Student: The target is a flavin reductase from Actinomycetes, with this sequence: MSAGERDLAGVRADTFRSALRRHASGVVIVTGGAPDAPVGFTATSFTSVSLEPPLVSFCVRTGSASWAGLRRHRHFGINILAAGQEDLAHRFAQRGAARFATPTEWHRGDLGLPFLAGDIARLTCRRRQVRRLGDHLHVVGLVVGTELGGDDSPLVRHMGRFHGLAAQPHSAAGVD

The starting nanobody is: EVQLVESGGGLVQAGGSLRLSCVASGIILGLGLNAWYRQPPGNERDWVATILEDELFYADSVKGRFTVSRDNAKNTLYLQMNSLEPEDTATYYCWDNRNKIWGQGTLVTVSS

Folding the sequences together gives this model.
């Protein structure tokens, strides 16, 4: 190995952020923690990973206080937000917010996990892997439970703003 | 035909015990999470206990008094309820999350 060889640095952070704002993302809130100290945070990095086994993932910043409250537990919840839940998404993204205090509506579901009211789907997950990738942790969960909520359109983030879906759906055939 | 059928509810004095059973037909319990929920009169359904593989989870209000278990050979989920209190009065429901099936419920009434 040559001591003088440069590692590829990639694009600058501001260029990276500008490009990624163009990518539309679904909005979830990850929940969990101790029974007397529920935690939760908004994530836009959530994705499906595998059908068999049923795996999902999200990323969380290294040093996140919410991750510190979650990491000690084998299970976490995923709350897939509906259009109209923008205030909830903001509350769970703000540092220092009393996220589970009034007016936040939530209940205990399977495994005693905190779940938020009004979402369009909920997932009960067992943590499978945690890997550090740059300045984030990549968290993989096995989906051990699901529950469908309302039929509302999803909450979407695009260009730093929250949206619902527009009026005319198109077939996704062939994207499988 | 797919169903969950609870049994074992009834009237019991405070401090007493009951054992609830939930027999599954047309599905196999234990391939996902199985749980007990309860609905007190005039209230929403509340989580009580879950079994996931060999791990057991309990609501704080029942911890130490209730035990959830599963008999795979009988395809049956159980809830052993000890030291019953009037606040435990509710209709108790069996839940299979994998197949999205609730039982019909069994009424437990705890008299003071």
């Amino acid at each position: 190995m040559s001591a003088g060889e440069r590692d590829l640095a990639g694009v600058r952070a501001d260029t990276f952020r500008s490009a990624l704002r163009r990518h539309a993302s679904g909005v979830v809130i990850v929940t969990g923690g101790a029974p007397d100290a529920p935690v939760g945070f908004t994530a836009t990095s959530f994705t499906s990973v595998s059908l068999e086994p049923p795996l999902v993932s999200f990323c969380v910043r290294t040093g996140s206080a919410s991750w510190a409250g979650l990491r000690r537990h084998r299970h976490f919840g995923i709350n897939i937000l509906a259009a109209g839940q923008e205030d909830l998404a903001h509350r769970f993204a703000q540092r220092g917010a009393a996220r589970f205090a009034t007016p936040t509506e939530w209940h205990r579901g399977d495994l005693g996990l905190p779940f938020l009211a009004g979402d369009i789907a909920r997932l009960t997950c067992r943590r499978r892997q945690v890997r550090r990738l740059g300045d984030h942790l990549h968290v993989v969960g096995l989906v051990v439970g699901t529950e469908l909520g309302g039929d509302d359109s999803p909450l979407v983030r695009h260009m730093g703003r929250f949206h619902g879906l527009a009026a005319q759906p198109h077939s996704a055939a062939g994207v499988d | 035909e797919v169903q969950l059928v609870e049994s074992g509810g009834g009237l019991v004095q405070a401090g007493g015990s009951l054992r609830l059973s939930c027999v599954a037909s047309g599905i196999i319990l234990g391939l996902g999470l199985n749980a007990w929920y309860r609905q007190p009169p005039g209230n929403e359904r509340d989580w009580v206990a879950t079994i996931l593989e060999d791990e057991l989870f309990y609501a704080d209000s029942v911890k130490g008094r209730f035990t959830v278990s599963r008999d795979n050979a009988k395809n049956t989920l159980y809830l052993q309820m000890n030291s019953l209190e009037p606040e435990d009065t509710a209709t108790y429901y069996c839940w299979d999350n994998r197949n999205k099936i609730w039982g019909q419920g069994t009424l437990v009434t705890v008299s003071s």

Tutor: All structures and outcomes here are computed predictions, with no experimental check behind them.

Student: Numbering each chain sequentially, what does L33→G in the nanobody's CDR1 do?

Tutor: It is predicted to be strongly deleterious, so the starting design remains the parent. L33 rests against the target's D110 and L111, whereas the glycine variant has no reliable docked position. Removing the side chain probably leaves a gap and loosens the loop.

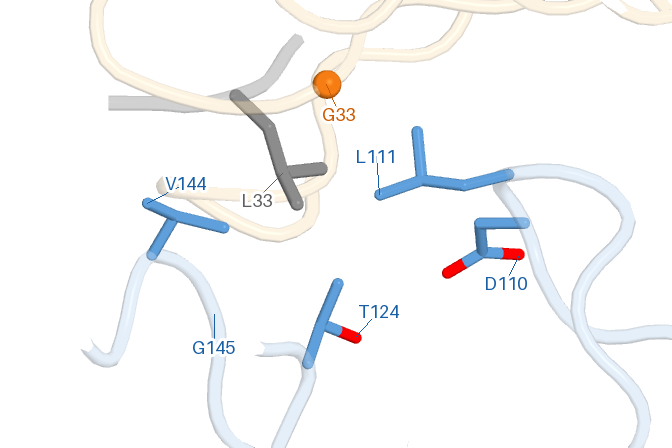
L33→G near target D110, L111 and V144, with the old side chain in gray, the new residue in orange and the target in blue. Dashes in these pictures mark polar contacts in a single prediction; the description keeps to bonds found in a majority of the models.

Student: What about L52→K in CDR2?

Tutor: That underperforms badly in silico and is dropped. L52 lies against target H75, L111 and V144, and with lysine the complex becomes uncertain. This largely nonpolar patch likely offers little to compensate for burying a charge.

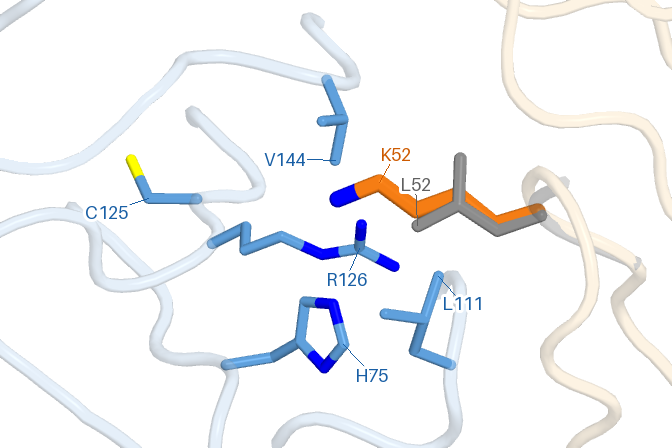
L52→K overlaid on the parent's pose, beside target H75, L111, R126 and V144.

Student: How does K100→R in CDR3 fare?

Tutor: It outperforms the parent by a wide margin in silico and is carried forward. K100 touches target T146 and hydrogen-bonds to both its backbone and its side chain. Arginine keeps only the side-chain bond but gains contact with target L148. Since the charge is unchanged, the benefit may come from its longer reach and broad, flat tip.

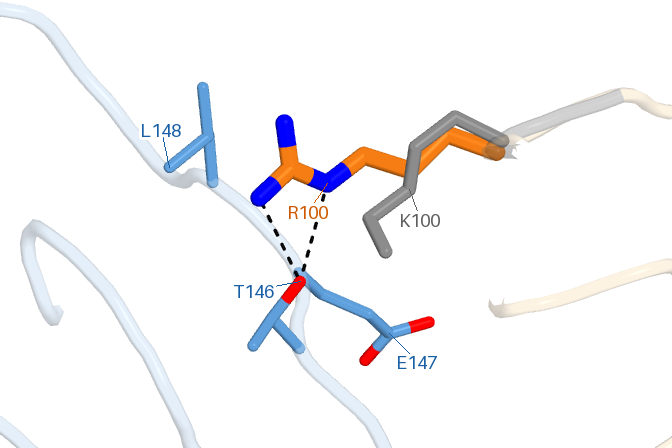
K100→R alongside target T146, E147 and L148.

Student: And A35→D in CDR1?

Tutor: The prediction is strongly deleterious, so alanine stays. A35 only grazes target D110, and the aspartate variant has no convincing placement. It would put one negative charge beside another, probably disturbing the hydrogen bonds that D110 receives from the binder's Y37, W95 and N97.

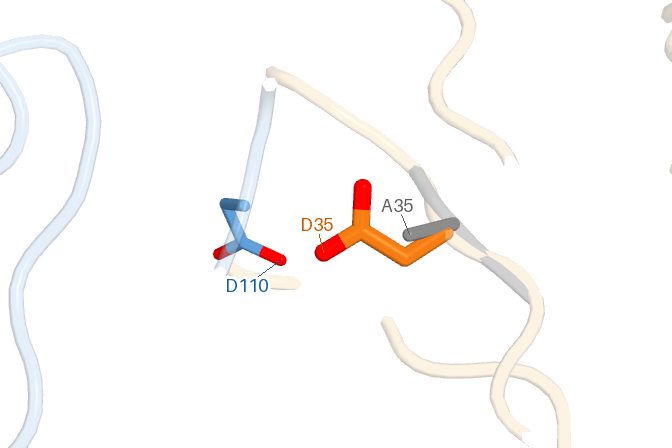
A35→D superimposed on the parent's pose, next to target D110.

Student: The next step is T50→H + L52→R, both in CDR2. What happens?

Tutor: The pair greatly underperforms in silico and is discarded. In the parent, T50 touches target L111 and hydrogen-bonds to its backbone, while L52 covers the H75, L111 and V144 patch. The variant cannot be placed with confidence. Larger polar side chains plausibly fit poorly around L111, though this step cannot divide the blame.

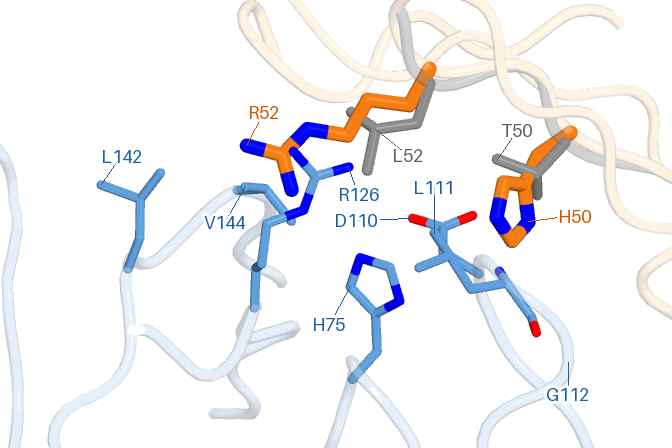
T50→H + L52→R laid onto the parent's pose, with target H75, L111, R126 and V144.

Student: What does F57→M in CDR2 change?

Tutor: It is predicted to be neutral, and the parent keeps phenylalanine. Either side chain leans on target L111, suggesting that a flexible hydrophobe can stand in for the ring. Elsewhere, binder W47 loses touch with target R108, and binder L52 with target H75, at no evident net cost.

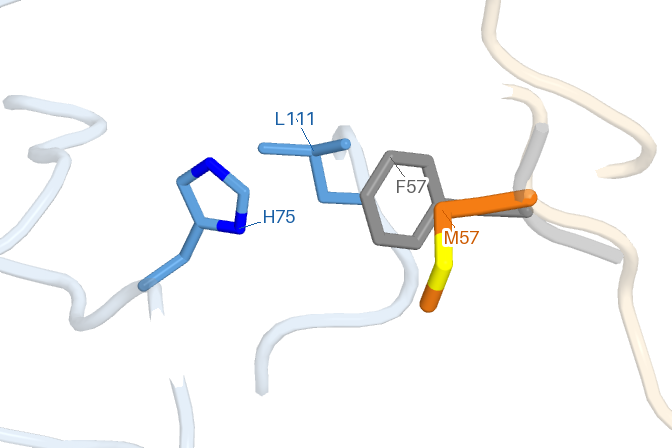
F57→M beside target H75 and L111.

Student: What comes of A35→K + N97→K, in CDR1 and CDR3?

Tutor: Together they are predicted to be highly deleterious, and neither is kept. A35 sits at the edge of target D110, while N97 hydrogen-bonds to D110 and the target's T146 backbone and touches its G145. With the lysines, no dependable arrangement emerges. Positive charges near an aspartate sound attractive, but these may be too long for the space, and either could be responsible.

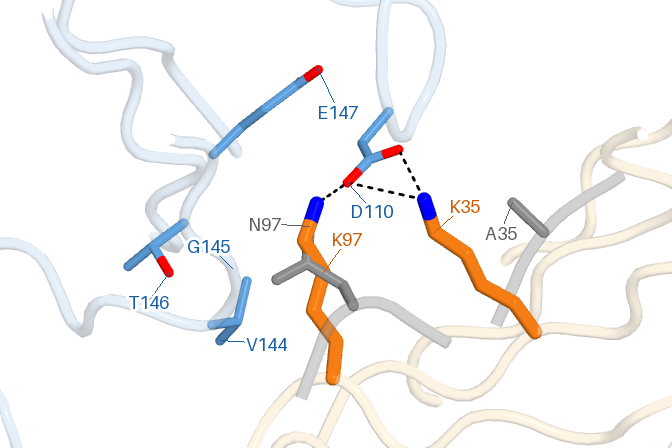
A35→K + N97→K near target D110, G145 and T146.

Student: And T50→R on its own?

Tutor: It underperforms severely in silico, so threonine remains. The parent's fit against target L111, with its backbone hydrogen bond, gives way to an uncertain complex. Arginine can donate hydrogen bonds too, but probably cannot fold into a space suited to threonine.

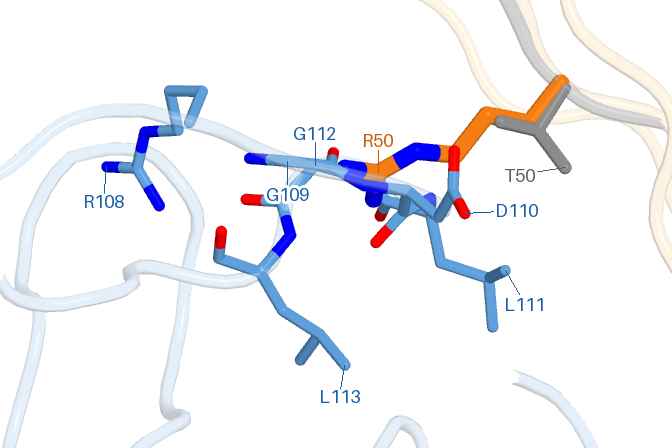
T50→R overlaid on the parent's pose, against the target stretch from R108 to L113.

Student: What is the result of L52→G?

Tutor: A large deleterious effect is predicted, and the parent stands. Glycine has nothing to replace leucine's contacts with target H75, L111 and V144, and the docking becomes unreliable. Taken with the lysine result, this suggests that the position needs nonpolar bulk.

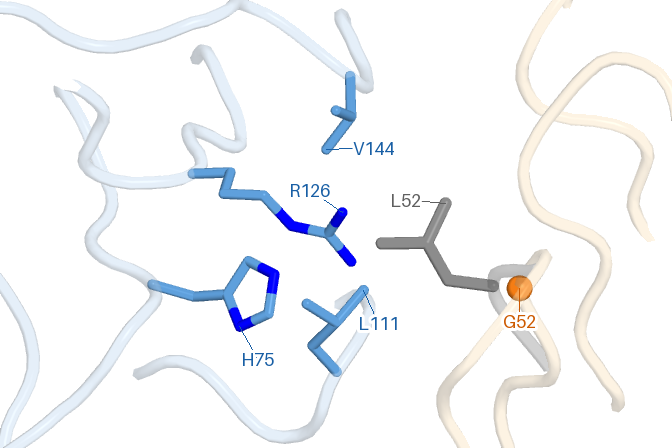
L52→G set on the parent's pose, with target H75, L111, R126 and V144.

Student: How about L33→I in CDR1?

Tutor: Isoleucine outperforms leucine in silico and joins R100 in the new parent. Just before this step, L33 touches target D110 and V144. I33 keeps both and also reaches target L111 and T124, although binder L52 loses its contact with V144. Branching closer to the backbone seems to spread the same nonpolar volume more snugly over this surface.

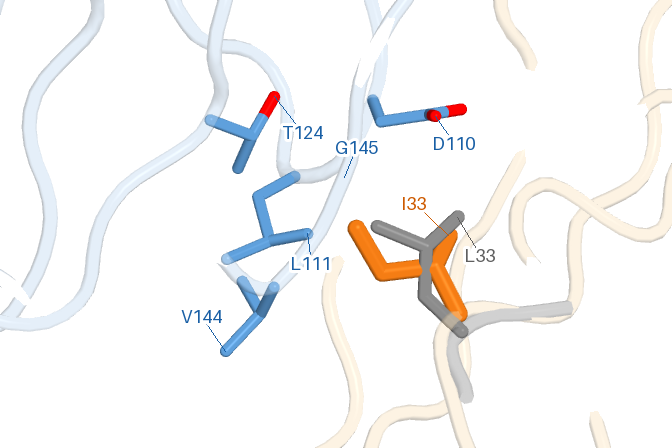
L33→I among target D110, L111, T124 and V144.

Student: What does L56→T in CDR2 do?

Tutor: It makes no appreciable difference in silico and is not adopted. Neither residue has a persistent contact with the target, which may be why a smaller, more polar side chain is tolerated.

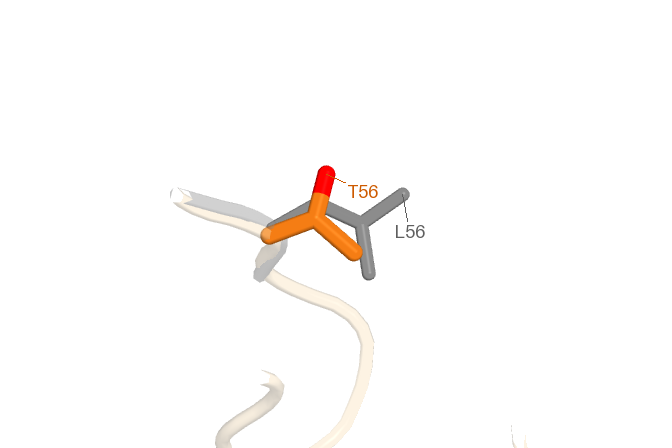
L56→T, with no target residue close enough to draw.

Student: And L29→F + L31→D, both in CDR1?

Tutor: The combination is predicted to be beneficial, and both mutations pass into the parent. Neither position holds a lasting contact with the target before or after, so the contacts do not explain the gain. An effect on the loop's shape is possible, but neither mutation can be credited alone.

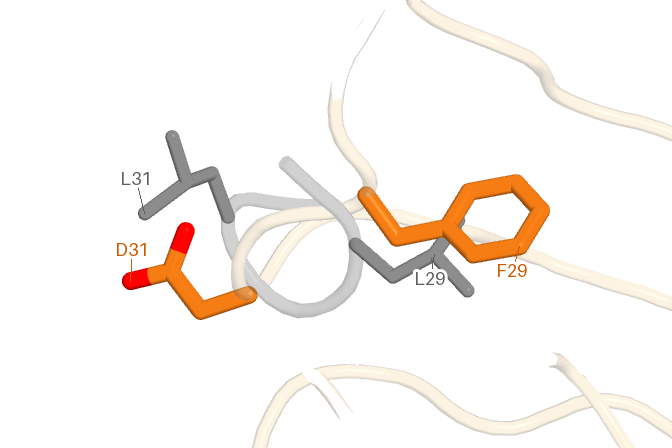
L29→F + L31→D, with no target residue near enough to appear.

Student: What happens with T50→Y?

Tutor: Tyrosine is predicted to be sharply deleterious and is rejected. T50 nestles against target L111 and bonds to its backbone, while the variant has no trustworthy pose. Tyrosine retains a hydroxyl but carries it at the far end of a large ring. As with arginine, size is the likely problem.

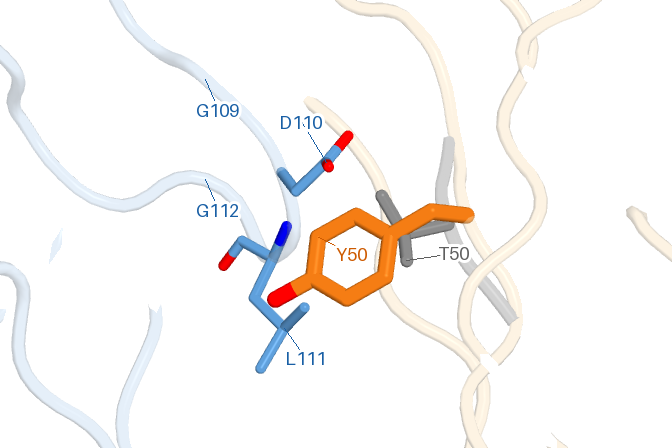
T50→Y superimposed on the parent's pose, near target G109, D110, L111 and G112.

Student: How does F57→Y + N97→Y, in CDR2 and CDR3, turn out?

Tutor: In silico it underperforms by a long way, leaving the parent unchanged. F57 touches target L111, and N97 links target D110, G145 and T146, but the variant's placement is too uncertain to assign contacts. Replacing a compact hydrogen-bonding amide with a ring is a plausible cause. Still, N97 never changes alone, and the new hydroxyl at position 57 could also matter.

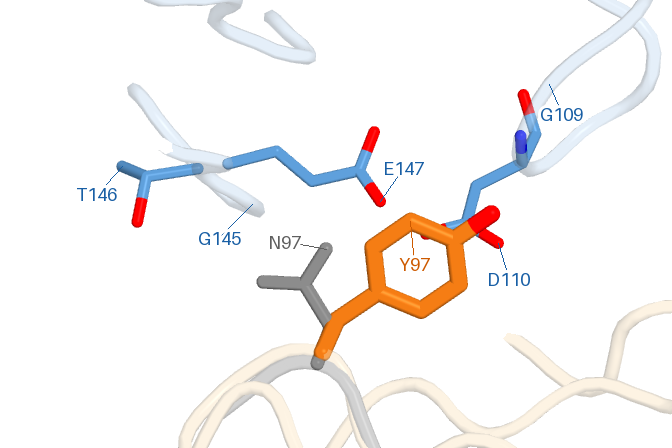
N97→Y laid onto the parent's pose, beside target D110, G145 and T146.

Student: What about I33→F + L52→V, in CDR1 and CDR2?

Tutor: This pair is predicted to be very deleterious and is set aside. I33 fits against target D110, L111, T124 and V144, and L52 against target H75 and L111. The variant has no well-defined docking, although both residues stay hydrophobic. Phenylalanine may crowd its site, valine may fall short of its partners, or both.

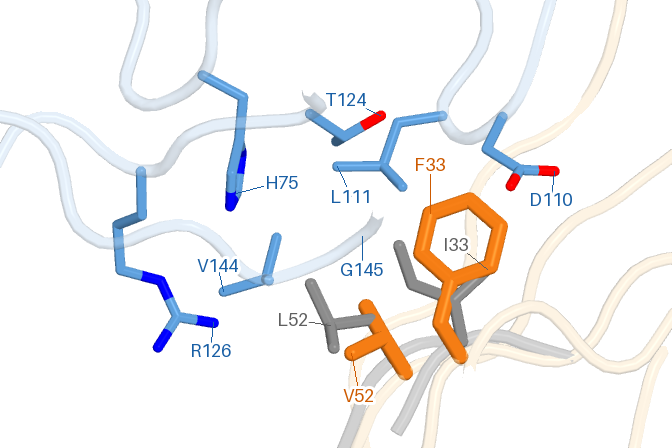
I33→F + L52→V overlaid on the parent's pose, with target H75, D110, L111, T124 and V144.

Student: Which design comes out best overall?

Tutor: The one carrying L29→F + L31→D + L33→I + K100→R, which far outperforms the start in silico and has a confidently predicted interface. Its sequence is: EVQLVESGGGLVQAGGSLRLSCVASGIIFGDGINAWYRQPPGNERDWVATILEDELFYADSVKGRFTVSRDNAKNTLYLQMNSLEPEDTATYYCWDNRNRIWGQGTLVTVSS

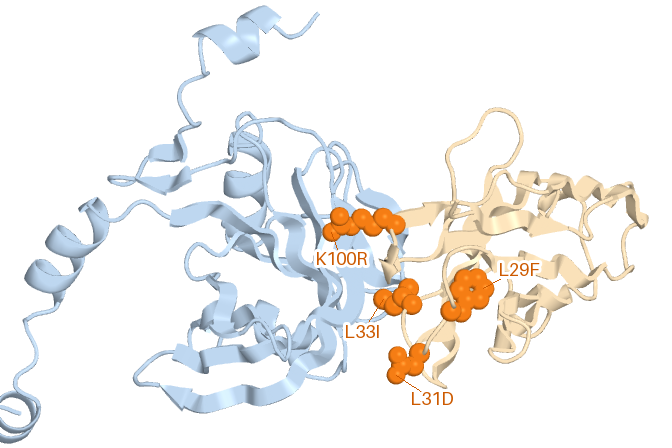
The whole final complex, with the target in pale blue, the binder in pale orange and the side chains that differ from the start as orange spheres.

Student: So what does this target want from a binder?

Tutor: The predictions favor a close fit around the target's D110 and L111. D110 takes hydrogen bonds from uncharged binder residues: framework Y37, and W95 and N97 in CDR3. L111 is surrounded by the binder's hydrophobic I33, W47, L52 and F57, with the small T50 bonding to its backbone. Isoleucine is preferred at 33 and leucine at 52, while 57 also accepts methionine.

Farther out, binder E53 and E55 form salt bridges with target R126, and E55 also with R74, so acidic residues look suitable there, though no step varies them. At binder position 100, arginine is favored over lysine beside target T146 and L148. The binder's F29 and D31 are favored as a pair, without steady target contact.

The predictions argue against glycine at 33 or 52, positive charge at 52, bulky residues at 50 and an acid at 35. Paired mutations give less direct reasons to avoid replacing N97 or resizing the hydrophobes at 33 and 52.